# Fitting an antibody to a response regulator from Oligoflexus

How can a binder cover a greasy patch that is ringed with charges? This site on an Oligoflexus response regulator sets helical valine, isoleucine and methionine side chains among glutamates, an arginine and a lysine. Burying the former is favorable, but stripping water from the latter costs energy unless polar partners replace it.

Every structure and binding outcome here comes from computation, not experiment.

Target, possibly one domain of the protein: MLNHPHKVVIVDDEEEVLEVIAEVVKRLFGDRVDVVAFSSSEETWEYVQHNEVRLVLSDLHLPRIHGLDLVRQIIGLNRGIQVVAITGDRSCSAAFECFMNGVHGYITKPATMQKIQDTVGQCLSHLDYWKRIIESMQEI

Starting antibody Fv: VH: EVQLLESGGGLVQPGGSLRLSCAASGFTLSGKSLSWVRQAPGKGLEWVSAIIGGDAFIYYADSVKGRFTISRDNSKNTLYLQMNSLRAEDTAVYYCAKIRLGSFSFDFWGQGTLVTVSS VL: DIQMTQSPSSLSASVGDRVTITCRASQSINSYLNWYQQKPGKAPKLLIYAASSLQSGVPSRFSGSGSGTDFTLTISSLQPEDFATYYCQQALLPPFTFGQGTKVEIK

Predicted structure:
């Protein structure tokens, strides 16, 4: 079913940036999350395919595989995975394309702690709500 | 060896502008976390601004928000603080400091540059 | 913003004394608290990070303790070179506010 703590995958090809984003998410959400960080699209895709992941925080500008293509692949799994973009791309066209592809949030860098807390927090609350619903319906 | 060297301080009239520079050596600035901290004469330390994880997060103290802009130029390995609409209370020694990830501790400091805002 | 309150504002002590400085956060910061030493005319120097971890090159007579809202810096046997002002700083998340400082004077 839906596991707790919630596994949150973060992908950004700049490793120190990745480490900071991962650390901020851990500090904001504490034991609600289990953060797993990847610096490549390929590792992210492999992990998401083979593990229970319901939330992905992704940069849009990744080498080899464009970040939006990775997002499309993840959403296309049809596993209820929420995707939030955290990106330096401030163009309206990138944001609108994310919206059209079912991306659940769009955070521009530099981010604020409040924006992370609000956007990612809503995603986690959505997972907590459905976890309660599903578990209340389970029989022995 | 990690070193930070501030420059660009000086005397300026209220309402004026200055740009402070912090030249980094012994590490590559790109992706790193740095802060500006100031100290008015005879007073304590006041945190001013930080750039954390390269361009991932930028923060300002309320006292400078809207007037100061932190930035960097990776090709020059230099951090900047653009200070606009300066006030007498901005008079201080301005330090540049490197932020260690994990603890967010300021483990390396420059020697500071003096900014005096006086009519 | 998280307010950091240090106590005392100043103290005088003799060489060899045990000195204790306290720092209180206005809300829990877990163990994300740093301590700095600043000598007159010099830049601050990191002493303790993550509440209790000793920075490389800092003498073992310095120690930190606490979590949540209440933190302590201890100098077990004060030395003449420890004449300085000490600052705590919250480091959970920005803004990275400092305490007002504690001046230690040696008799």
């Amino acid at each position: 079913m839906l596991n707790h703590p919630h596994k949150v995958v973060i992908v950004d090809d700049e490793e120190e940036v990745l480490e900071v984003i991962a650390e901020v998410v851990k500090r904001l959400f504490g034991d609600r999350v289990d953060v797993v960080a990847f610096s490549s699209s390929e590792e992210t895709w492999e992990y998401v395919q083979h593990n229970e992941v319901r939330l992905v925080l992704s940069d849009l500008h990744l080498p080899r595989i464009h970040g939006l293509d990775l997002v499309r692949q993840i959403i296309g799994l049809n596993r209820g995975i929420q995707v939030v973009a955290i990106t330096g791309d401030r163009s309206c066209s990138a944001a609108f394309e994310c919206f059209m592809n079912g991306v659940h949030g769009y955070i521009t860098k530099p981010a604020t702690m409040q924006k992370i807390q609000d956007t990612v927090g809503q995603c986690l609350s959505h997972l907590d709500y459905w976890k309660r619903i599903i578990e209340s319906m389970q029989e022995i | 060896e990690v070193q930070l060297l501030e420059s660009g301080g000086g005397l300026v009239q209220p309402g004026g502008s200055l740009r402070l520079s912090c030249a980094a050596s012994g590490f590559t600035l790109s992706g790193k976390s740095l802060s500006w901290v100031r100290q008015a004469p005879g007073k304590g330390l006041e945190w001013v601004s930080a750039i954390i994880g390269g361009d991932a997060f930028i923060y300002y103290a309320d006292s400078v928000k809207g007037r100061f802009t932190i930035s960097r130029d990776n090709s020059k390995n230099t951090l900047y603080l653009q200070m606009n609409s300066l006030r007498a209370e901005d008079t201080a020694v301005y330090y540049c400091a490197k932020i260690r990830l994990g603890s967010f501790s300021f483990d390396f400091w420059g020697q500071g540059t003096l900014v005096t805002v006086s009519s | 913003d998280i307010q950091m309150t240090q106590s005392p504002s100043s103290l005088s002590a003799s060489v060899g004394d045990r000195v204790t400085i306290t720092c209180r956060a206005s809300q829990s910061i877990n163990s994300y608290l740093n301590w700095y030493q600043q000598k007159p005319g010099k830049a601050p120097k990191l002493l303790i990070y993550a509440a209790s971890s000793l920075q490389s090159g800092v003498p073992s007579r310095f120690s930190g303790s606490g979590s949540g809202t209440d933190f302590t810096l201890t100098i077990s046997s004060l030395q003449p070179e420890d004449f300085a002002t000490y600052y705590c700083q919250q480091a959970l998340l920005p803004p990275f506010t400092f305490g007002q400082g504690t001046k230690v004077e040696i008799k």

H: and L: mark the antibody's heavy and light chains, each numbered sequentially. Unprefixed residues belong to the target. The starting antibody is the first lead.

## H:I52F

H:Ile52, in CDR-H2, rests against Val20. True or false: compared with the current lead, H:I52F changes predicted binding very little.

True, and the lead stays. The ring also rests on Val20, apparently trading one hydrophobic contact for another. H:Phe104 reaches Glu23, but H:Tyr59 loses its hydrogen bond to the Met113 backbone and L:Leu93 leaves Leu28.

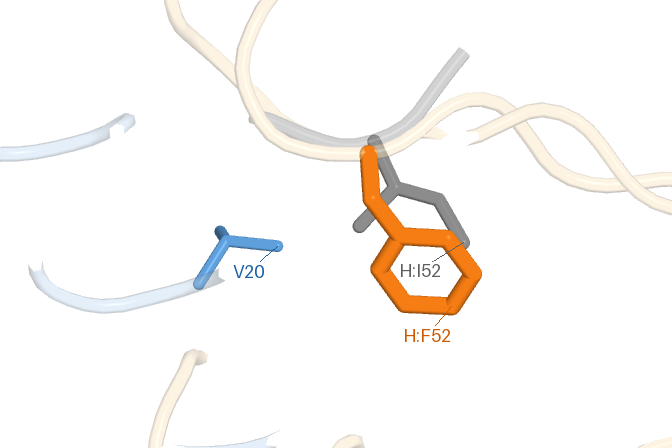
H:I52F beside Val20, with the old side chain gray, the new one orange and target residues blue. In every panel, a dashed line is a polar contact in that particular model; the description keeps to bonds found in a majority of the models.

## H:G102N/L:L93I

The backbone of H:Gly102, in CDR-H3, hydrogen-bonds to Arg27, while L:Leu93, in CDR-L3, touches Leu28 and Met113. Is predicted binding diminished in this mutant?

Yes, diminished. Asparagine keeps the backbone bond without adding another, and isoleucine retains only Met113. Lost packing may contribute, though either mutation could be responsible.

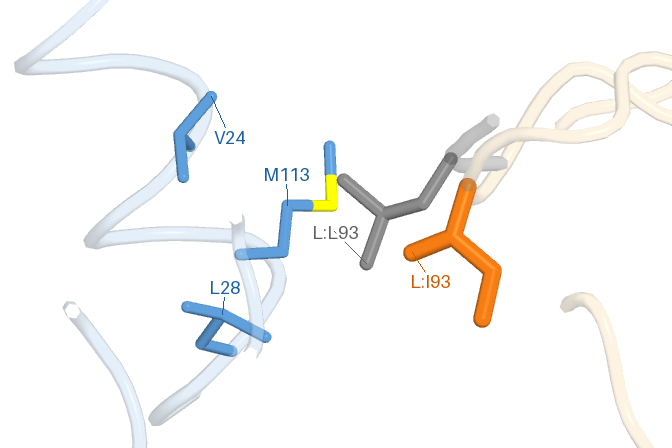
L:L93I with Val24, Leu28 and Met113.

## H:I52F/H:G53A/L:P94V

H:Ile52 contacts Val20, H:Gly53 grazes Val17 and Val20, and L:Pro94 lies against Met113. Indicate whether these mutations raise, lower or preserve modelled binding.

They lower it. Alanine presses on Glu16, Val17 and Val20, while the other two positions keep their partners. Since H:I52F alone is neutral, suspicion falls on the other mutations or the combination. The added methyl may crowd the helix.

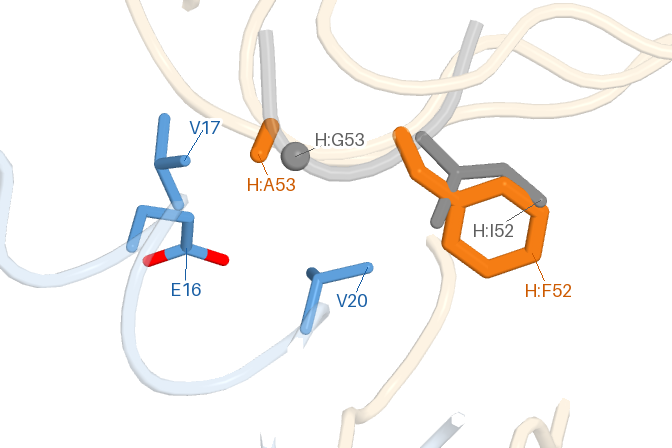
H:G53A/H:I52F with Glu16, Val17 and Val20.

## H:I52S/H:D55G

H:Ile52 covers Val20, and H:Asp55 brushes Lys109 and Pro110. True or false: this pair leaves predicted binding nearly unchanged.

False; it deteriorates greatly. No reliable pose emerges, so new contacts cannot be assigned. Serine plausibly gives up hydrophobic cover, and glycine may loosen CDR-H2.

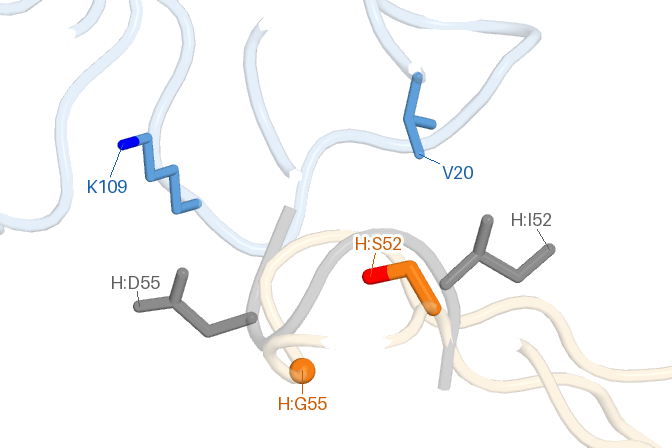
H:D55G/H:I52S with Val20 and Lys109.

## H:K32Y/H:G102R/L:Y32D

H:Lys32, in CDR-H1, forms a salt bridge with Glu16. H:Gly102 bonds to Arg27, against which L:Tyr32 of CDR-L1 packs. Does this mutant show diminished computed binding?

Yes. H:Arg102 pairs with Glu19 and L:Asp32 with Arg27, while H:Tyr32 and H:Ser33 hydrogen-bond to Glu16. These exposed interactions compete with water and may not repay the loss of the original salt bridge and aromatic packing.

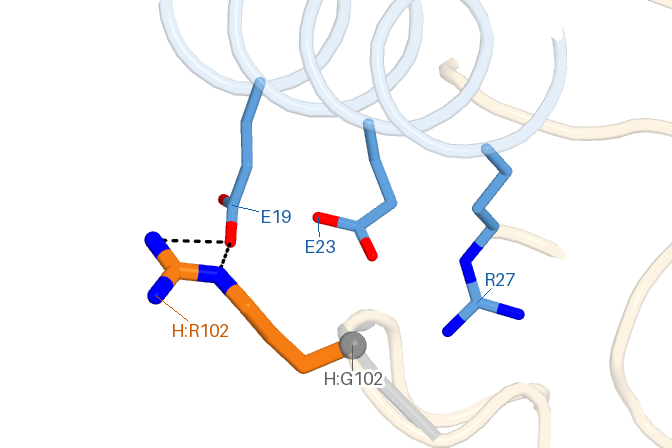
H:G102R with Glu19, Glu23 and Arg27.

## H:G53I/H:F104R

H:Gly53 sits close to Val17 and Val20, and H:Phe104, in CDR-H3, leans on Arg27. Indicate whether this pair raises, lowers or preserves predicted binding.

It lowers it sharply, leaving no trustworthy pose. Isoleucine may not fit where glycine approaches the helix, and arginine could repel Arg27. The two effects cannot be separated.

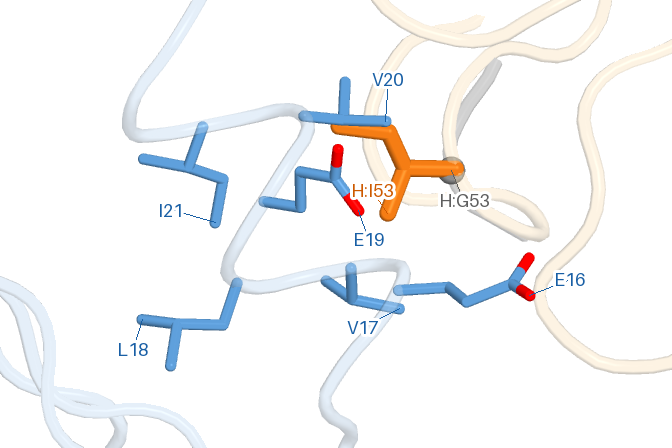
H:G53I laid onto the earlier design's pose, with target residues Glu16 through Ile21.

## L:A91S/L:P94T

L:Ala91 hydrogen-bonds to Arg27 through its backbone, and L:Pro94 contacts Met113. True or false: these mutations make little difference to modelled binding.

False; it deteriorates. Serine keeps the backbone bond, but threonine only skims Met113 and L:Leu93 leaves Leu28. Despite a new bond from L:Tyr32 to Glu23, extra polarity may suit this part of CDR-L3 poorly.

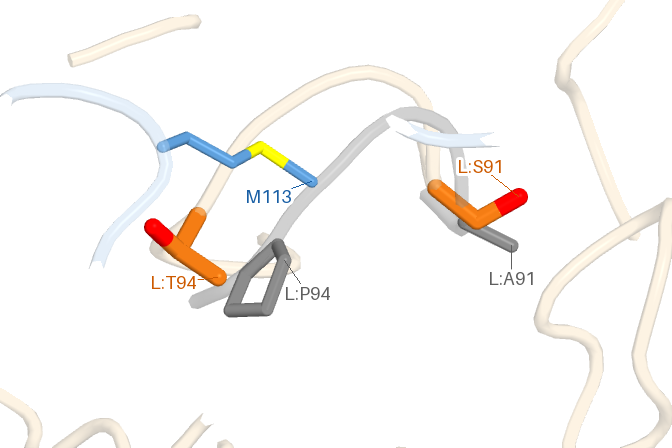
L:A91S/L:P94T with Met113.

## H:F104W/L:P94V

H:Phe104 packs against Arg27, and L:Pro94 against Met113. Is predicted binding diminished in this mutant?

No; it is enhanced, and this becomes the current lead. Tryptophan spans Glu23, Val24, Arg27 and Met113 and hydrogen-bonds to Glu23, as does the H:Gly102 backbone. Valine hardly reaches Met113. The indole, a broad hydrophobic ring with an NH donor, is the likelier cause, although it is not tested alone.

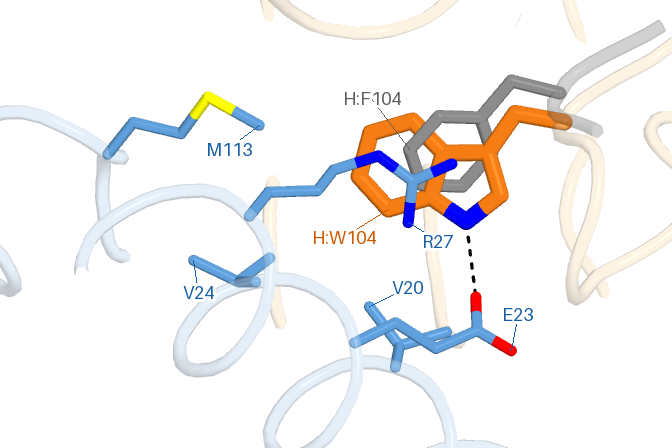
H:F104W with Val20, Glu23, Val24, Arg27 and Met113.

## H:I52F in the H:F104W/L:P94V background

H:Ile52 still contacts Val20. Indicate whether phenylalanine now raises, lowers or preserves computed binding.

It raises it, and the mutation is carried forward. The ring's partner remains Val20, while H:Ser33 gains hydrogen bonds to Glu16. A previously neutral mutation now helps, perhaps because the altered neighbors seat the ring differently.

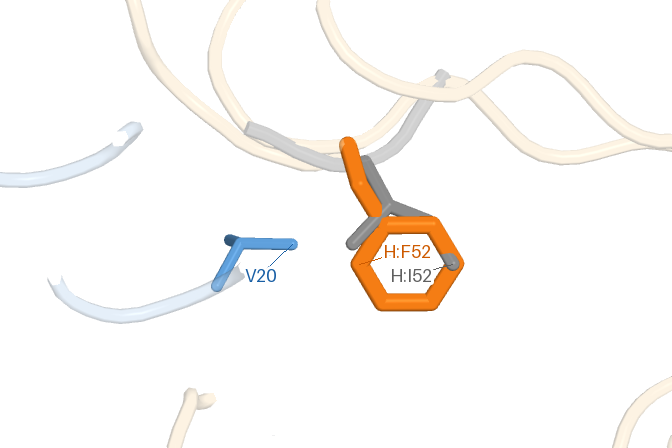
H:I52F with Val20.

## H:G31P/H:Y59H/L:V94A

H:Gly31 just reaches Glu16, and L:Val94 just reaches Met113. H:Tyr59 touches Thr112 and bonds to the Met113 backbone. True or false: changing all three hardly affects predicted binding.

False; it improves, and all three join the lead. Proline packs against Glu14 and Glu16, histidine contacts Thr112 and Met113 with the bond intact, and alanine stays peripheral. H:Ile58 gains a backbone bond to Ala111, though the H:Ser33 bonds disappear. Proline may also stiffen CDR-H1, but no single mutation can claim the gain.

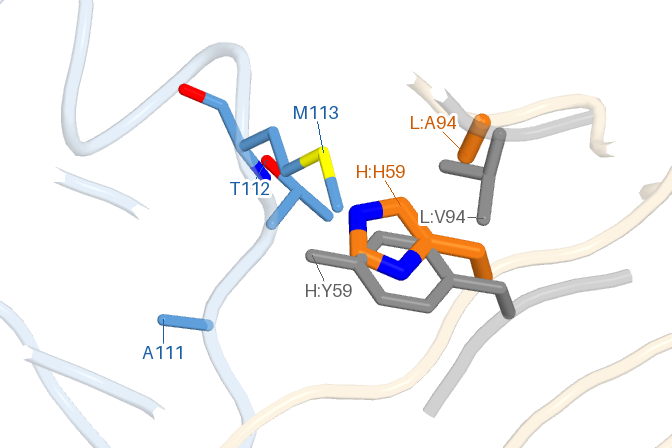
H:Y59H/L:V94A with Ala111, Thr112 and Met113.

## H:F57V/H:G102N

H:Phe57 nestles among Val20, Ile21, Val24, Ala111, Thr112 and Ile116. H:Gly102 bonds to Glu23 and Arg27. Is modelled binding diminished in this mutant?

Yes, severely. Valine touches only Met113, and both H:Asn102 and H:Trp104 lack the bonds to Glu23. Vacating the hydrophobic pocket is probably the main cost, though asparagine may add to it.

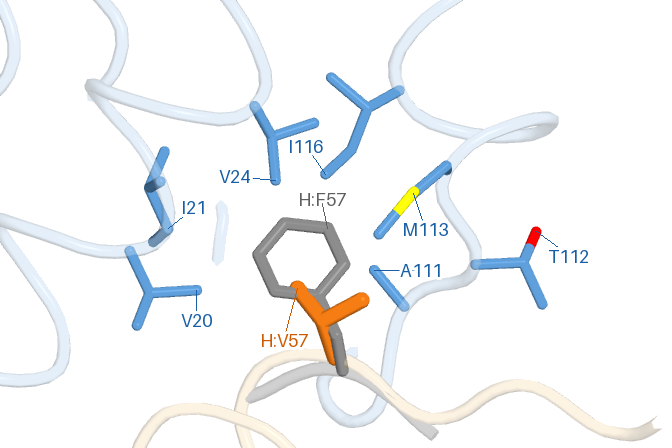
H:F57V with Val20, Ile21, Val24, Ala111, Thr112, Met113 and Ile116.

## H:F52Y

H:Phe52 lies on Val20. Indicate whether adding a hydroxyl raises, lowers or preserves predicted binding.

It lowers it. Tyrosine touches Val20 and Met113, but its hydroxyl finds no bonding partner on the target, and H:Leu101 slips off Val20. A polar tip seems unwelcome on this nonpolar surface.

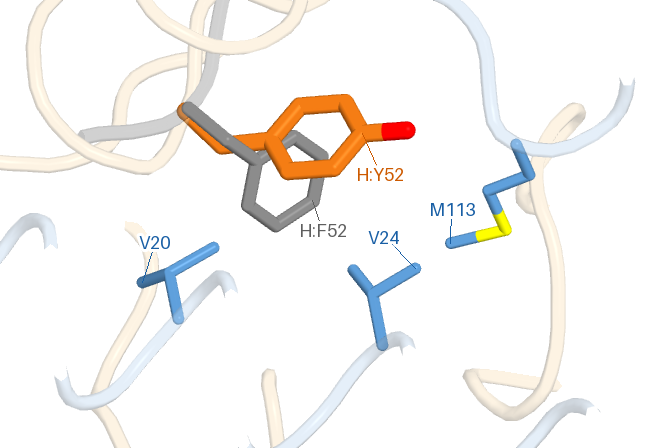
H:F52Y with Val20, Val24 and Met113.

## H:A56D/H:L101V

H:Ala56 makes a backbone bond with Ala111, while H:Leu101 covers Glu16, Glu19 and Val20. True or false: this pair changes computed binding very little.

False; it deteriorates. Aspartate keeps the bond and forms a salt bridge with Lys109, but also approaches Asp12. The shorter valine misses Val20. Repulsion and lost packing could each outweigh the new ion pair.

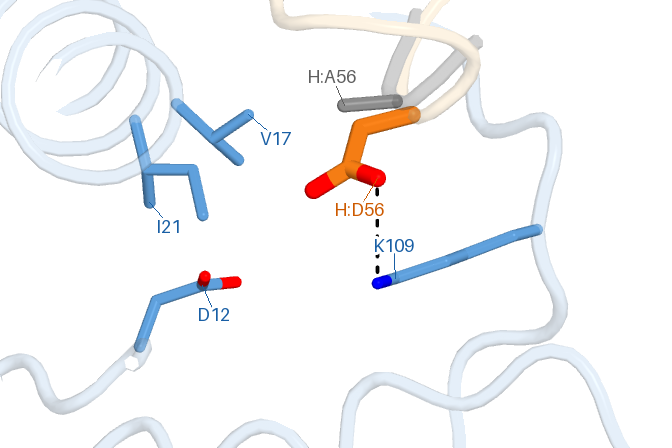
H:A56D with Asp12, Val17, Ile21 and Lys109.

## H:G102R/L:F96Y

H:Gly102 bonds to Glu23 and Arg27, and L:Phe96 grazes Met113. Is predicted binding diminished here?

Yes. Arginine again pairs with Glu19 but lies near Lys26, while tyrosine remains marginal. Both the position 102 backbone and H:Trp104 lose their bonds to Glu23, and L:Leu92 loses its bond to Arg27. The salt bridge appears a poor exchange for this network.

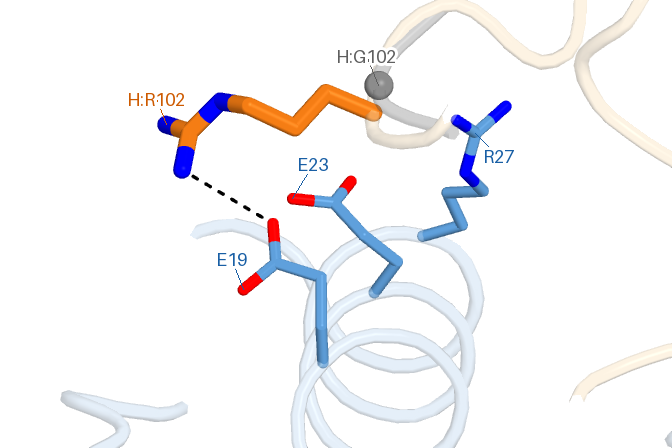
H:G102R with Glu19, Glu23 and Arg27.

## H:D55S/H:A56G/H:W104F

H:Asp55 brushes Lys109 and Pro110, and H:Ala56 bonds to Ala111. H:Trp104 bonds to Glu23 and packs across Val24, Arg27 and Met113. Indicate whether these mutations raise, lower or preserve modelled binding.

They lower it. Phenylalanine retains only Arg27 and Met113, serine skims Pro110, and glycine keeps the backbone bond. The H:Lys32 salt bridge also breaks. This fits a preference for tryptophan, although the CDR-H2 changes may share responsibility.

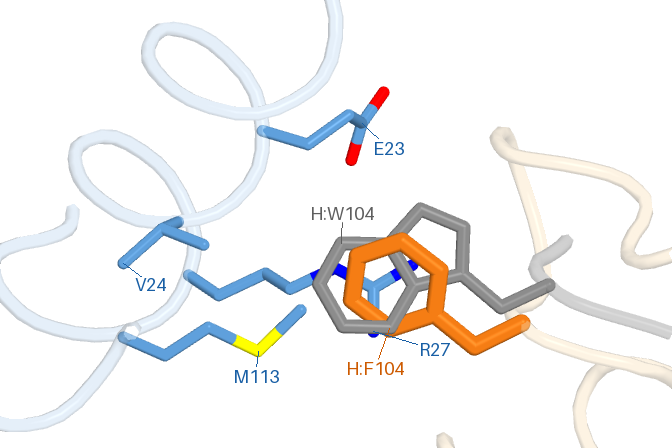
H:W104F with Glu23, Val24, Arg27 and Met113.

## H:D55G/H:A56G/H:S103G

H:Asp55 lightly touches Lys109 and Pro110, H:Ala56 bonds to Ala111, and H:Ser103 grazes Arg27. True or false: three glycines alter predicted binding very little.

False; it deteriorates greatly. Local contacts change little, yet H:Gly102 and H:Trp104 lose their bonds to Glu23 and H:Pro31 leaves Glu14. More flexible loops may be costlier to hold in their binding shape.

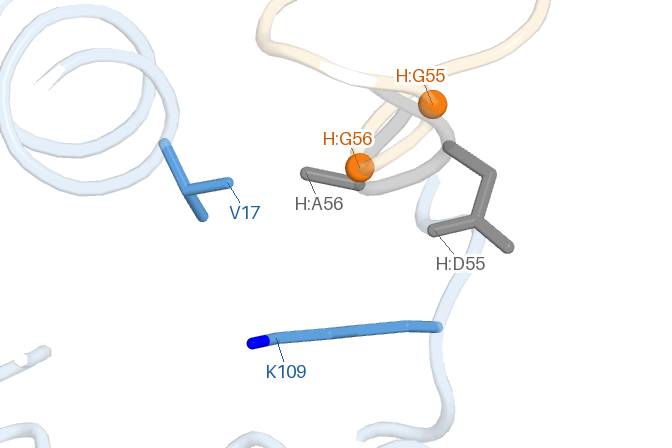
H:A56G/H:D55G with Val17 and Lys109.

## What this target wants from a binder

The best design carries H:G31P/H:I52F/H:Y59H/H:F104W/L:P94A. It is predicted to bind far better than the starting antibody, with a confidently modelled interface.

Its sequence: VH: EVQLLESGGGLVQPGGSLRLSCAASGFTLSPKSLSWVRQAPGKGLEWVSAIFGGDAFIHYADSVKGRFTISRDNSKNTLYLQMNSLRAEDTAVYYCAKIRLGSWSFDFWGQGTLVTVSS VL: DIQMTQSPSSLSASVGDRVTITCRASQSINSYLNWYQQKPGKAPKLLIYAASSLQSGVPSRFSGSGSGTDFTLTISSLQPEDFATYYCQQALLAPFTFGQGTKVEIK

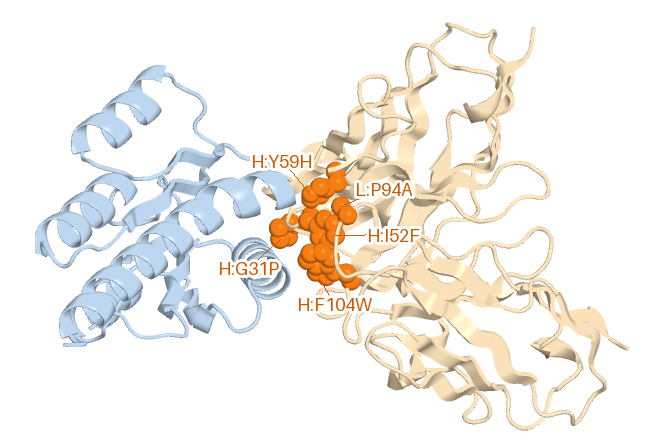
The final complex, with the target pale blue, the binder pale orange and side chains that differ from the start as orange spheres.

The predictions favor a hydrophobic center: H:Phe57 in the pocket around Ile21, Val24 and Ile116, with H:Phe52 and H:Leu101 covering Val20. H:Trp104 suits the boundary, packing on nonpolar side chains while bonding to Glu23.

Around that center, they favor backbone hydrogen bonds: H:Ala56 and H:Ile58 to Ala111, H:Gly102 to Glu23 and Arg27, and L:Ala91 and L:Leu92 to Arg27. H:His59 secures the Met113 backbone, while H:Pro31 and H:Lys32 meet Glu16.

They disfavor a hydroxyl at H:52, smaller side chains in the center, replacing H:Gly53 or H:Gly102, and extra glycines in CDR-H2. Most of these lessons are inferred from combined mutations. No mutant that adds a salt bridge improves predicted binding, so a nearby opposite charge is not, by itself, a good reason for a mutation.